User: The target is acylphosphatase from Pteriomorphia, a group of bivalve molluscs. Acylphosphatases are small enzymes that hydrolyse acyl phosphates, and the chain used here may be one domain of a longer protein.
Target sequence: MAYQRFISVDFELCGNVQGVAMKPYTYVEANKIGVVGKMMNTEKGTIRGTIQGNKSQIENMKNYLVTRGSPYSSVSKATFYNEHEVVHREFSKFTIDPTDW
The binder is an antibody Fv, a VH paired with a VL.
Starting binder: VH: EVKLQESGGGLVQPGGSLKLSCATSGFTFGRKSMYWVRQTPEKRLEWVAYILPGVGYTYYPDTVKGRFTISRDNAKNTLYLQMSRLKSEDTAMYYCARRGSGGEIAYWGQGTTVTVSS VL: DIVLTQSPSSLSASLGDTITITCHASQNIDGYFSWYQQKPGNIPKLLIYKASNLGTGVPSRFSGSGSGTGFTLTISSLQPEDIATYYCQQADVFSATFGGGTKLEIK

In silico complex, binder last:
Amino acid sequence: MAYQRFISVDFELCGNVQGVAMKPYTYVEANKIGVVGKMMNTEKGTIRGTIQGNKSQIENMKNYLVTRGSPYSSVSKATFYNEHEVVHREFSKFTIDPTDW
Amino acid sequence: EVKLQESGGGLVQPGGSLKLSCATSGFTFGRKSMYWVRQTPEKRLEWVAYILPGVGYTYYPDTVKGRFTISRDNAKNTLYLQMSRLKSEDTAMYYCARRGSGGEIAYWGQGTTVTVSS
Amino acid sequence: DIVLTQSPSSLSASLGDTITITCHASQNIDGYFSWYQQKPGNIPKLLIYKASNLGTGVPSRFSGSGSGTGFTLTISSLQPEDIATYYCQQADVFSATFGGGTKLEIK
Repeated sequence: MAYQRFISVDFELCGNVQGVAMKPYTYVEANKIGVVGKMMNTEKGTIRGTIQGNKSQIENMKNYLVTRGSPYSSVSKATFYNEHEVVHREFSKFTIDPTDW
Repeated sequence: EVKLQESGGGLVQPGGSLKLSCATSGFTFGRKSMYWVRQTPEKRLEWVAYILPGVGYTYYPDTVKGRFTISRDNAKNTLYLQMSRLKSEDTAMYYCARRGSGGEIAYWGQGTTVTVSS
Repeated sequence: DIVLTQSPSSLSASLGDTITITCHASQNIDGYFSWYQQKPGNIPKLLIYKASNLGTGVPSRFSGSGSGTGFTLTISSLQPEDIATYYCQQADVFSATFGGGTKLEIK
């Protein structure tokens, strides 16, 4: 059957990623690509989140997180885990908290 | 001490253009999100433009989208608002404002008045 | 966008009173919610951020509360210097939506 499959992926970003506007720049890029999900700062100085979308959207988003980020960010390590198919996307949009940019 | 000082306001006819400036000091300007917020004669507060840190993406409410352009010169610590095709309802005090990490605005400039009148 | 409905639009109270001002949001919000005081002839001043945190130098007789769709500013022990217009504000990622304001007068 020809129907769109969605992929869910969790991620964690290490490096100089907090206080450098990483979250709002990622929010803009996520909306351009069309992924849904969330991201947040952790107490360890990393960023964690979840992205969901079709295969192409997920590949584009992973590439953004690894290679671009914000003008001030430096991602030293990007970990993607818990990758699986979902029948429905579990978020209506990509969200960030408006804190600690 | 954080300082924000707007300039460039004045009287303009409908359909006209005006460019506002906001000189900033006392913080790392290029790393902060900024707003232009206006206060109408009826005392309503309305955001009219937003810019991300760095070279920054920009955002506008529908009321001014396509007519207003926010920009920044991070080397000069200066925020700008280019206003075009001005309407009488754009008459307001225009504030330069720094967005805080919780979405609050703790720092406001003194404002510059724009009057759009025939 | 979220619509903020602030009430009352004006309020008259006596010195020493405790008053409340409410702000209703058209949909649930995460508590990224602020209150401002604007005295006549002045620029707005931050009172409360993140729904309940006092801004710098704000007296403890000001307090904020609420979650979901309902938010409240409480001013206890009203003082003469509290004559002002009060505004609520919700933050989204880029927008800063304000309520219509509450003009406070003291008898």
Which part of the target does it sit on, and how solid is the evidence?

Advisor: The modelled site combines a helical face (P24, Y25, Y27, V28, K32), strand residue I96, and loops contributing V20, A21, Y72, K93 and the C-terminal stretch D97, P98, T99, D100, W101. It is largely greasy and aromatic, with lysines at K32 and K93 and acids at D97 and D100. Binder residues are numbered sequentially along each chain, not by an antibody scheme. The structures and the effects on binding are all a prediction model's reasonable guesses, not measurements, so whether any of these antibodies really binds is unknown. Each mutant is compared with the current lead, which at first is the starting binder.

User: Begin with the light chain: Y32W in CDR-L1 together with F94H in CDR-L3. Any binding penalty from VL Y32W/F94H?

Advisor: Yes, and a large one is predicted. In the current lead, VL Y32 rests against target P98 and T99, while VL F94 covers Y27 and V28. For the double mutant the model can't settle on a reliable placement, so no new contacts can be read. One likely factor is that H is smaller and more polar than F, a weaker match for the greasy Y27/V28 patch. The two substitutions were only tried together, so the blame can't be divided. The starting binder stays the lead.

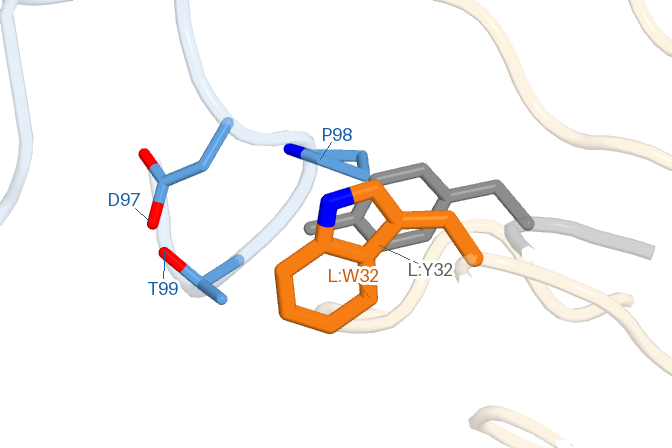
Close-up of VL Y32W, with the old side chain in gray, the new one in orange and target residues D97, P98 and T99 in blue. Each close-up shows one of several predicted models, with close polar atoms joined by dashes; a bond that most other predictions lack is treated as absent in the text.

User: Now CDR-H1. Would VH G30W/R31Q make the binder better?

Advisor: Probably not; the prediction is worse binding. VH G30 has no side chain, and its backbone hydrogen-bonds to target Y72. Next to it, VH R31 lies against the same tyrosine. The mutant has no trustworthy modelled position, so the fate of those contacts is unclear. Perhaps a bulky W crowds a spot where G fits closely, but Q also replaces a longer, charged side chain, and the pair can't be separated. Neither substitution is kept.

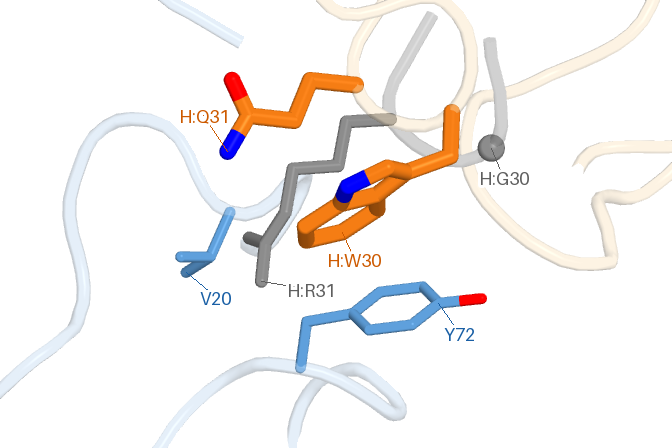
Close-up of VH G30W/R31Q, with target residues V20 and Y72.

User: Keep R31, then, and put a charge at position 30, with another in CDR-H3. What does VH G30R/G103D do to the strength of the complex?

Advisor: It weakens it, according to the prediction. The G30 backbone bond to target Y72 is again at stake, and VH G103 makes only slight contact with target P98. The model offers no dependable placement for this mutant either. D brings a negative charge next to a nonpolar proline, and R brings bulk to position 30; either could plausibly hurt, and the result doesn't say which does. The lead is unchanged.

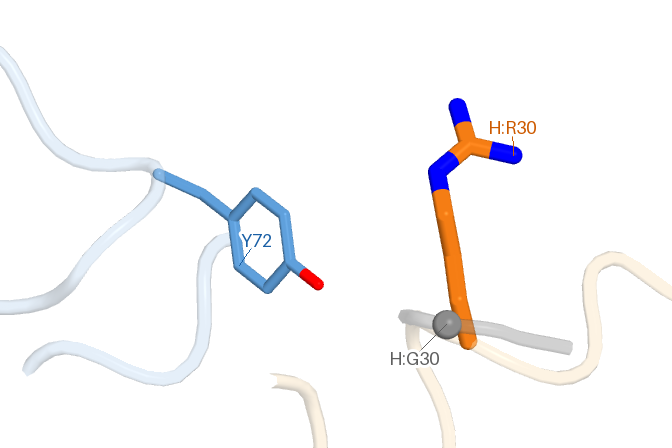
Close-up of VH G30R, with target residue Y72.

User: Two milder changes: L52M in CDR-H2 and G103A in CDR-H3. Should VH L52M/G103A go into the affinity-maturation round?

Advisor: Yes; together they seem to boost predicted binding. VH L52 sits on target P24 and Y25. M52 keeps both and also reaches V28, perhaps because M is longer and unbranched. At 103, A turns G's faint touch on P98 into proper packing. The backbone of VH G54 also gains a hydrogen bond to Y72. All of this suits a greasy surface, though the pair doesn't show how much each substitution contributes. Both are carried forward, and this mutant becomes the current lead.

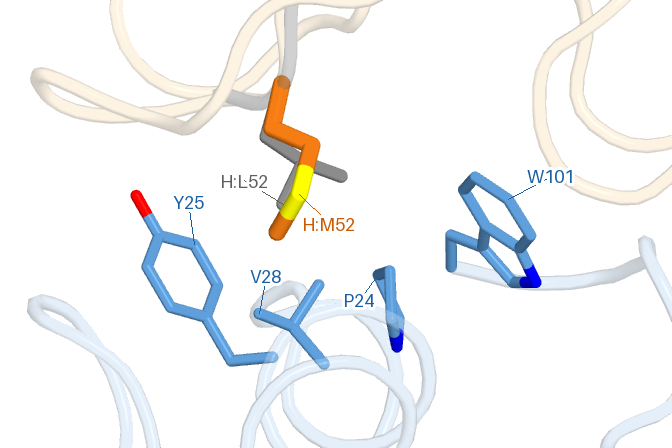
Close-up of VH L52M, with target residues P24, Y25, V28 and W101.

User: On that new background, R30 could be tried again, this time with S at position 59 in CDR-H2. Would swapping the current lead for the VH G30R/Y59S mutant improve our hit against the target?

Advisor: No, it's a predicted setback. R30 finds no lasting partner on the target, and the G30 backbone bond to Y72 is gone. S59 gives up the light contact Y59 had with V28. Losses spread to unchanged residues: VH R31 leaves Y72, M52 leaves V28, and Y57 drops its hydrogen bond to K32. R's size and charge may be a poor fit at position 30, but Y59S changed at the same time, so that remains a suspicion. Neither is adopted.

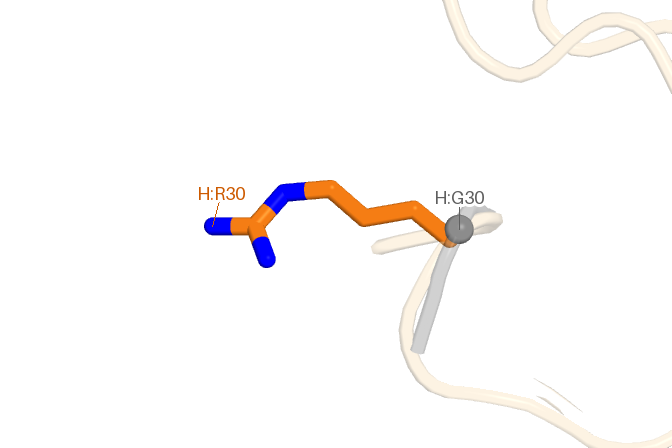
Close-up of VH G30R, with the old binder laid onto the new pose and no target residue close enough to be drawn.

User: Position 52 now holds M. What about a large aromatic there? Tag the VH M52W mutant with one of: better, worse, tie.

Advisor: Tie, by prediction. The binder settles in a different pose. M52 touched target P24, Y25 and V28; W52 keeps P24 but otherwise meets A21, K23, I96 and D100. W's broad surface probably finds enough new contact to make up for what it leaves behind. With no predicted gain, M52 stays.

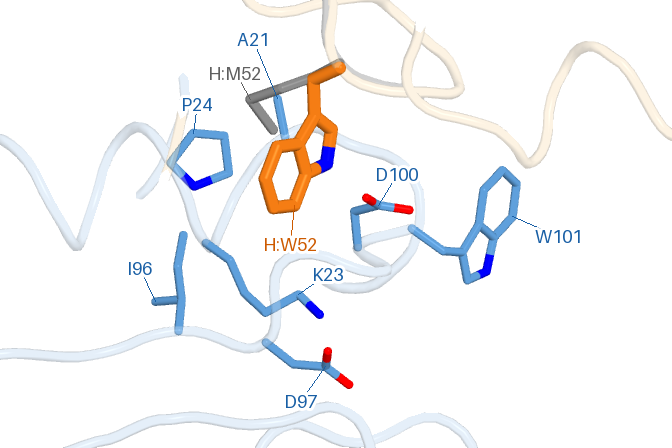
Close-up of VH M52W, with the old binder laid onto the new pose and target residues A21, K23, P24, I96, D97, D100 and W101.

User: Back to CDR-H3, with one acid introduced and another removed. Any binding penalty from VH G102E/E104Y?

Advisor: None; the prediction shows a bonus. The contacts don't explain it, though. VH E102 only grazes target T99, just as G102 did, and position 104 has no stable contact with the target as either E or Y. The benefit may be indirect, but nothing here shows how, or which substitution matters. Both are carried forward in the new lead.

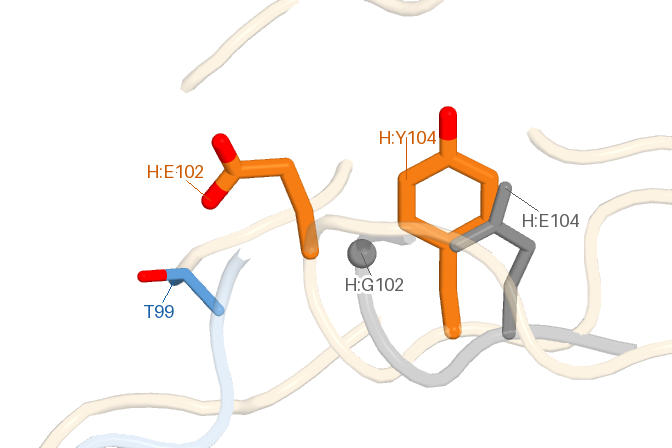
Close-up of VH G102E/E104Y, with target residue T99.

User: In CDR-H1, S33 could become the larger N. Would VH S33N make the binder better?

Advisor: Probably not; it's predicted to be worse, even though it gains contact. S33 only brushes target W101, whereas N33 packs against it. A polar amide is a poor partner for a large aromatic ring, which may be why the extra contact doesn't pay. This substitution was made alone, so the predicted loss belongs to it. S33 stays.

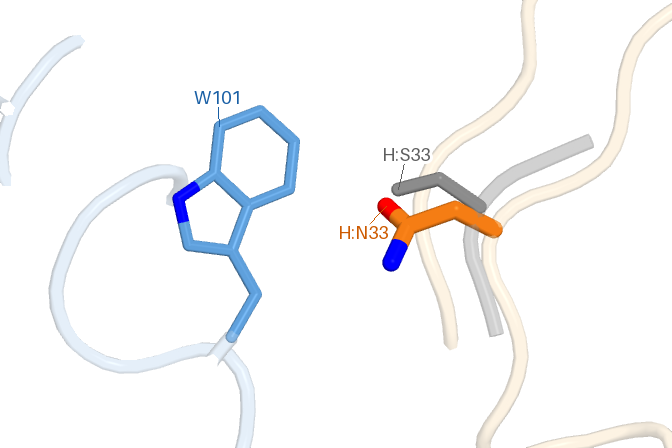
Close-up of VH S33N, with target residue W101.

User: Next, a very small step at position 30, plus the loss of an aromatic in CDR-H2. What does VH G30S/Y50I do to the strength of the complex?

Advisor: It weakens it greatly, by prediction. The G30 backbone bond to target Y72 is in play again, while VH Y50 touches W101 only lightly in the current lead. The mutant can't be placed with confidence, so its contacts are unknown. I lacks the aromatic ring that Y offers W101, which may contribute, but G30S can't be cleared. The lead stands.

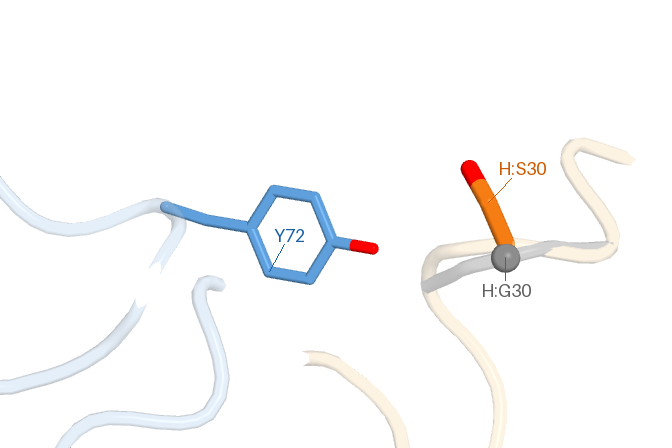
Close-up of VH G30S, laid onto the earlier design's pose, with target residue Y72.

User: Then keep an aromatic at 50 and enlarge it, while extending the side chain at 103. Should VH Y50W/A103L go into the affinity-maturation round?

Advisor: No; the pair seems to undermine binding badly, as predicted. Locally it looks good: W50 packs on target W101, and L103 covers T99 as well as P98. But the whole binder moves. VH M52 trades P24 for A21 and W101, P53 picks up W101, and both CDR-H1 contacts with Y72, from G30 and R31, disappear. The added bulk may be forcing that move, though the pair doesn't reveal which side chain is responsible. Y50 and A103 remain.

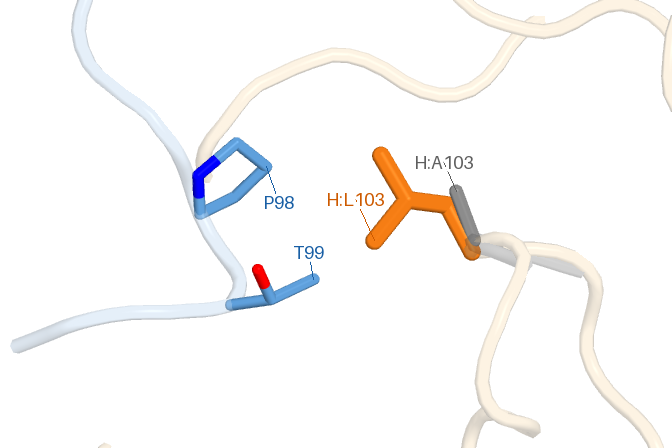
Close-up of VH A103L, with the old binder laid onto the new pose and target residues P98 and T99.

User: Position 59 has only been changed alongside R30. Would swapping the current lead for the VH Y59Q mutant improve our hit against the target?

Advisor: No, it's a lateral change in the prediction. Q59 loses Y59's faint touch on target V28, and VH Y57 loses its hydrogen bond to K32. In return, VL D30 forms a salt bridge with K93, and VL F94 packs on V28. These gains and losses plausibly cancel out. Position 59 looks tolerant of Q, at least, and Y59 is retained.

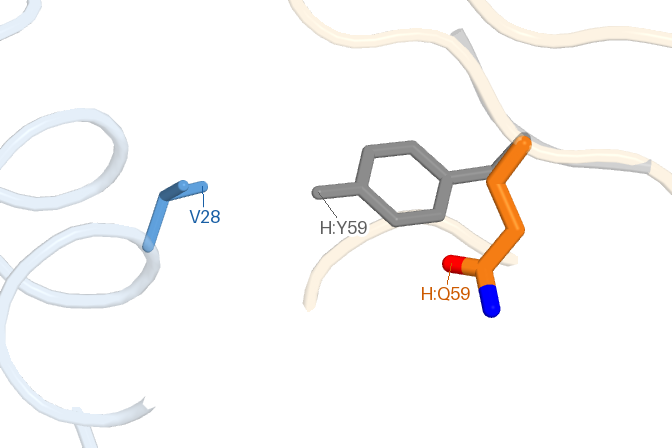
Close-up of VH Y59Q, with target residue V28.

User: Now one change in each chain's third loop: P at VH 102 and A at VL 93. Tag the VH E102P/VL V93A mutant with one of: better, worse, tie.

Advisor: Worse, by prediction. VH P102 gains packing on target P98, but VL A93 keeps only Y27, where V93 also covered I96 and W101. A's smaller side chain probably accounts for that lost coverage. Around them, VL F94 picks up W101, VL Y32 lets go of T99, and VH S101 swaps a backbone-to-backbone hydrogen bond with D100 for one from its side chain. The overall drop can't be assigned to either substitution, and neither is kept.

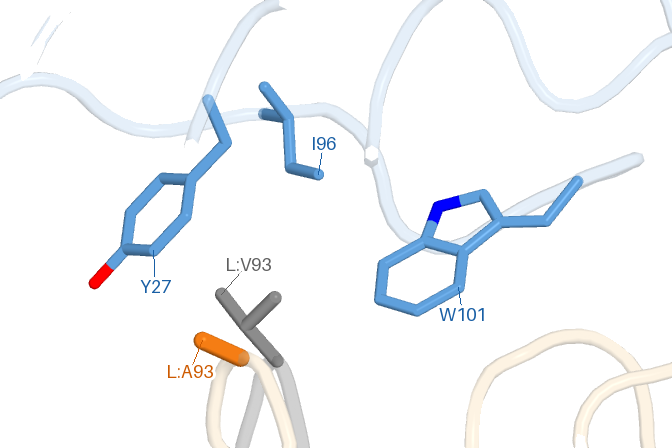
Close-up of VL V93A, with target residues Y27, I96 and W101.

User: A single trim in CDR-H2: any binding penalty from VH V55G?

Advisor: Yes, a large predicted one. That is striking, because V55 makes only marginal contact with target Y25. The mutant gets no reliable placement, so the contacts can't show what goes wrong. G removes the whole side chain, and V55 may matter more for supporting its own loop than for touching the target. V55 stays.

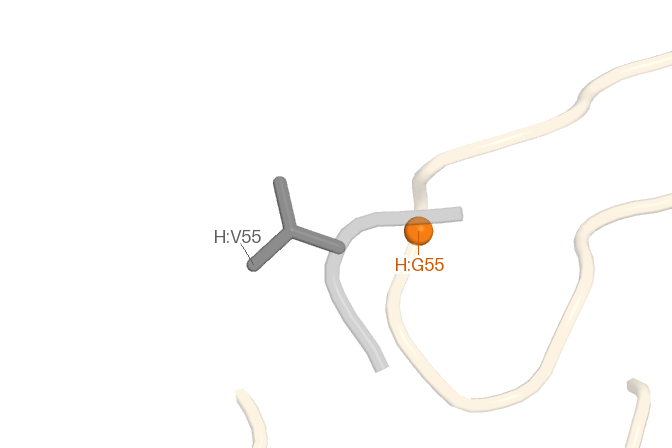
Close-up of VH V55G, with no target residue close enough to be drawn.

User: And the opposite in CDR-L3, a slightly larger side chain. Would VL A91V make the binder better?

Advisor: Probably, yes; improved binding is predicted. Neither A91 nor V91 has a lasting contact with the target, so any effect must come through its surroundings. Nearby, VL F94 gains target P24 and W101, while VL V93 gives up W101. The added bulk may nudge the loop so that the larger, aromatic F94 takes over that ground. As the only change, A91V earns the predicted gain, and it is carried forward in the new lead.

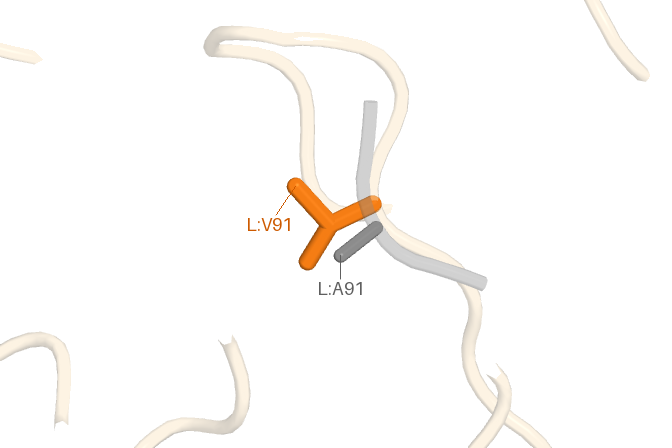
Close-up of VL A91V, with no target residue close enough to be drawn.

User: In CDR-H2, G54 could carry a large aromatic. What does VH G54W do to the strength of the complex?

Advisor: It weakens it, the model predicts. G54's backbone hydrogen bond to target Y72 is replaced by W54 packing on P71 and Y72, and the G30 backbone bond to Y72 is lost too. The likely reason is size: W adds surface contact but seems to push apart a close backbone fit. G54 stays.

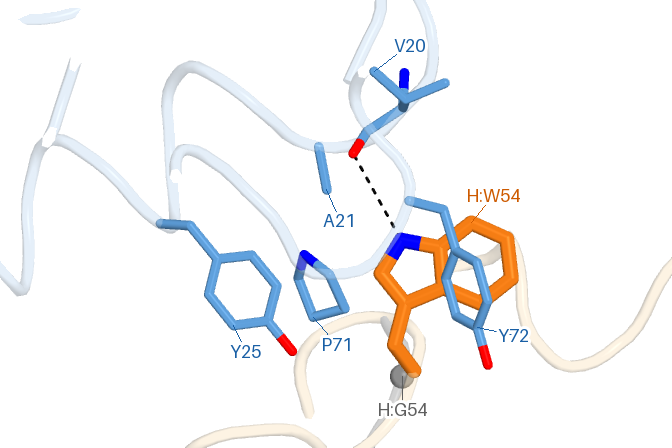
Close-up of VH G54W, with target residues V20, A21, Y25, P71 and Y72.

User: Where does that leave the design?

Advisor: The overall best is the lead carrying VH L52M, G102E, G103A and E104Y with VL A91V. Its binding is predicted to be far better than the starting binder's, and its modelled interface is held with moderate confidence.
Final binder: VH: EVKLQESGGGLVQPGGSLKLSCATSGFTFGRKSMYWVRQTPEKRLEWVAYIMPGVGYTYYPDTVKGRFTISRDNAKNTLYLQMSRLKSEDTAMYYCARRGSEAYIAYWGQGTTVTVSS VL: DIVLTQSPSSLSASLGDTITITCHASQNIDGYFSWYQQKPGNIPKLLIYKASNLGTGVPSRFSGSGSGTGFTLTISSLQPEDIATYYCQQVDVFSATFGGGTKLEIK

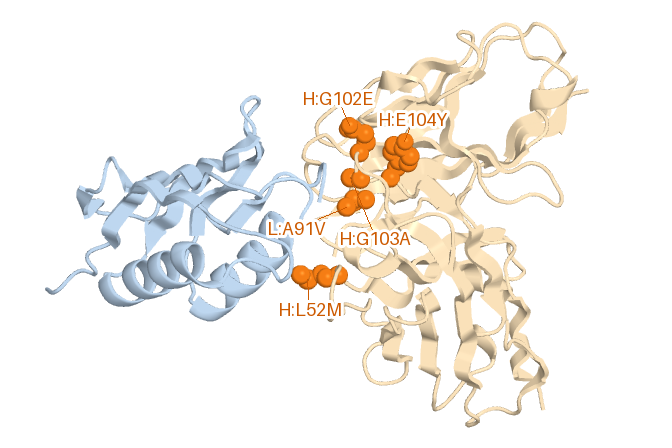
The whole final complex, with the target in pale blue, the binder in pale orange and the side chains that differ from the start as orange spheres.

User: So what does this target want from a binder?

Advisor: The predictions favor close backbone contact at Y72, greasy side chains over the helix, and a well-fitted CDR-H3 by the C-terminal loop.

At Y72, the backbones of VH G30 and G54 hydrogen-bond while R31 packs alongside. Keep both glycines: W at 54 is predicted to hurt on its own, and W, R and S at 30 all appear in losing mutants, though always with a partner substitution.

On the helix, VH 52 wants a sizeable nonpolar side chain. M covers P24, Y25 and V28, and W does equally well in another pose. VH Y57 adds packing on Y25 and V28 and a hydrogen bond to K32, while the backbones of P53 and G56 hydrogen-bond to Y25. V55 should stay despite touching little, whereas Y59 can become Q at no predicted cost.

Near P98 and W101, a small nonpolar A at VH 103 fits the best design, beside R99, which hydrogen-bonds to the P98 backbone and packs on W101. D and L at 103 both sit in losing pairs, so the case against them is only suggestive. Position 50 is best left as Y, with the same caution about I and W. N at 33 is a clearer thing to avoid.

From the light chain, Y32 covers P98 and T99, and F94 spans P24, Y27 and W101, with V93 beside it on Y27. Keep these nonpolar or aromatic, and let V91 support them from behind.

The broader lesson is that extra contact isn't automatically a gain. N33, W54 and the W50/L103 pair all add packing, yet all are predicted to bind worse.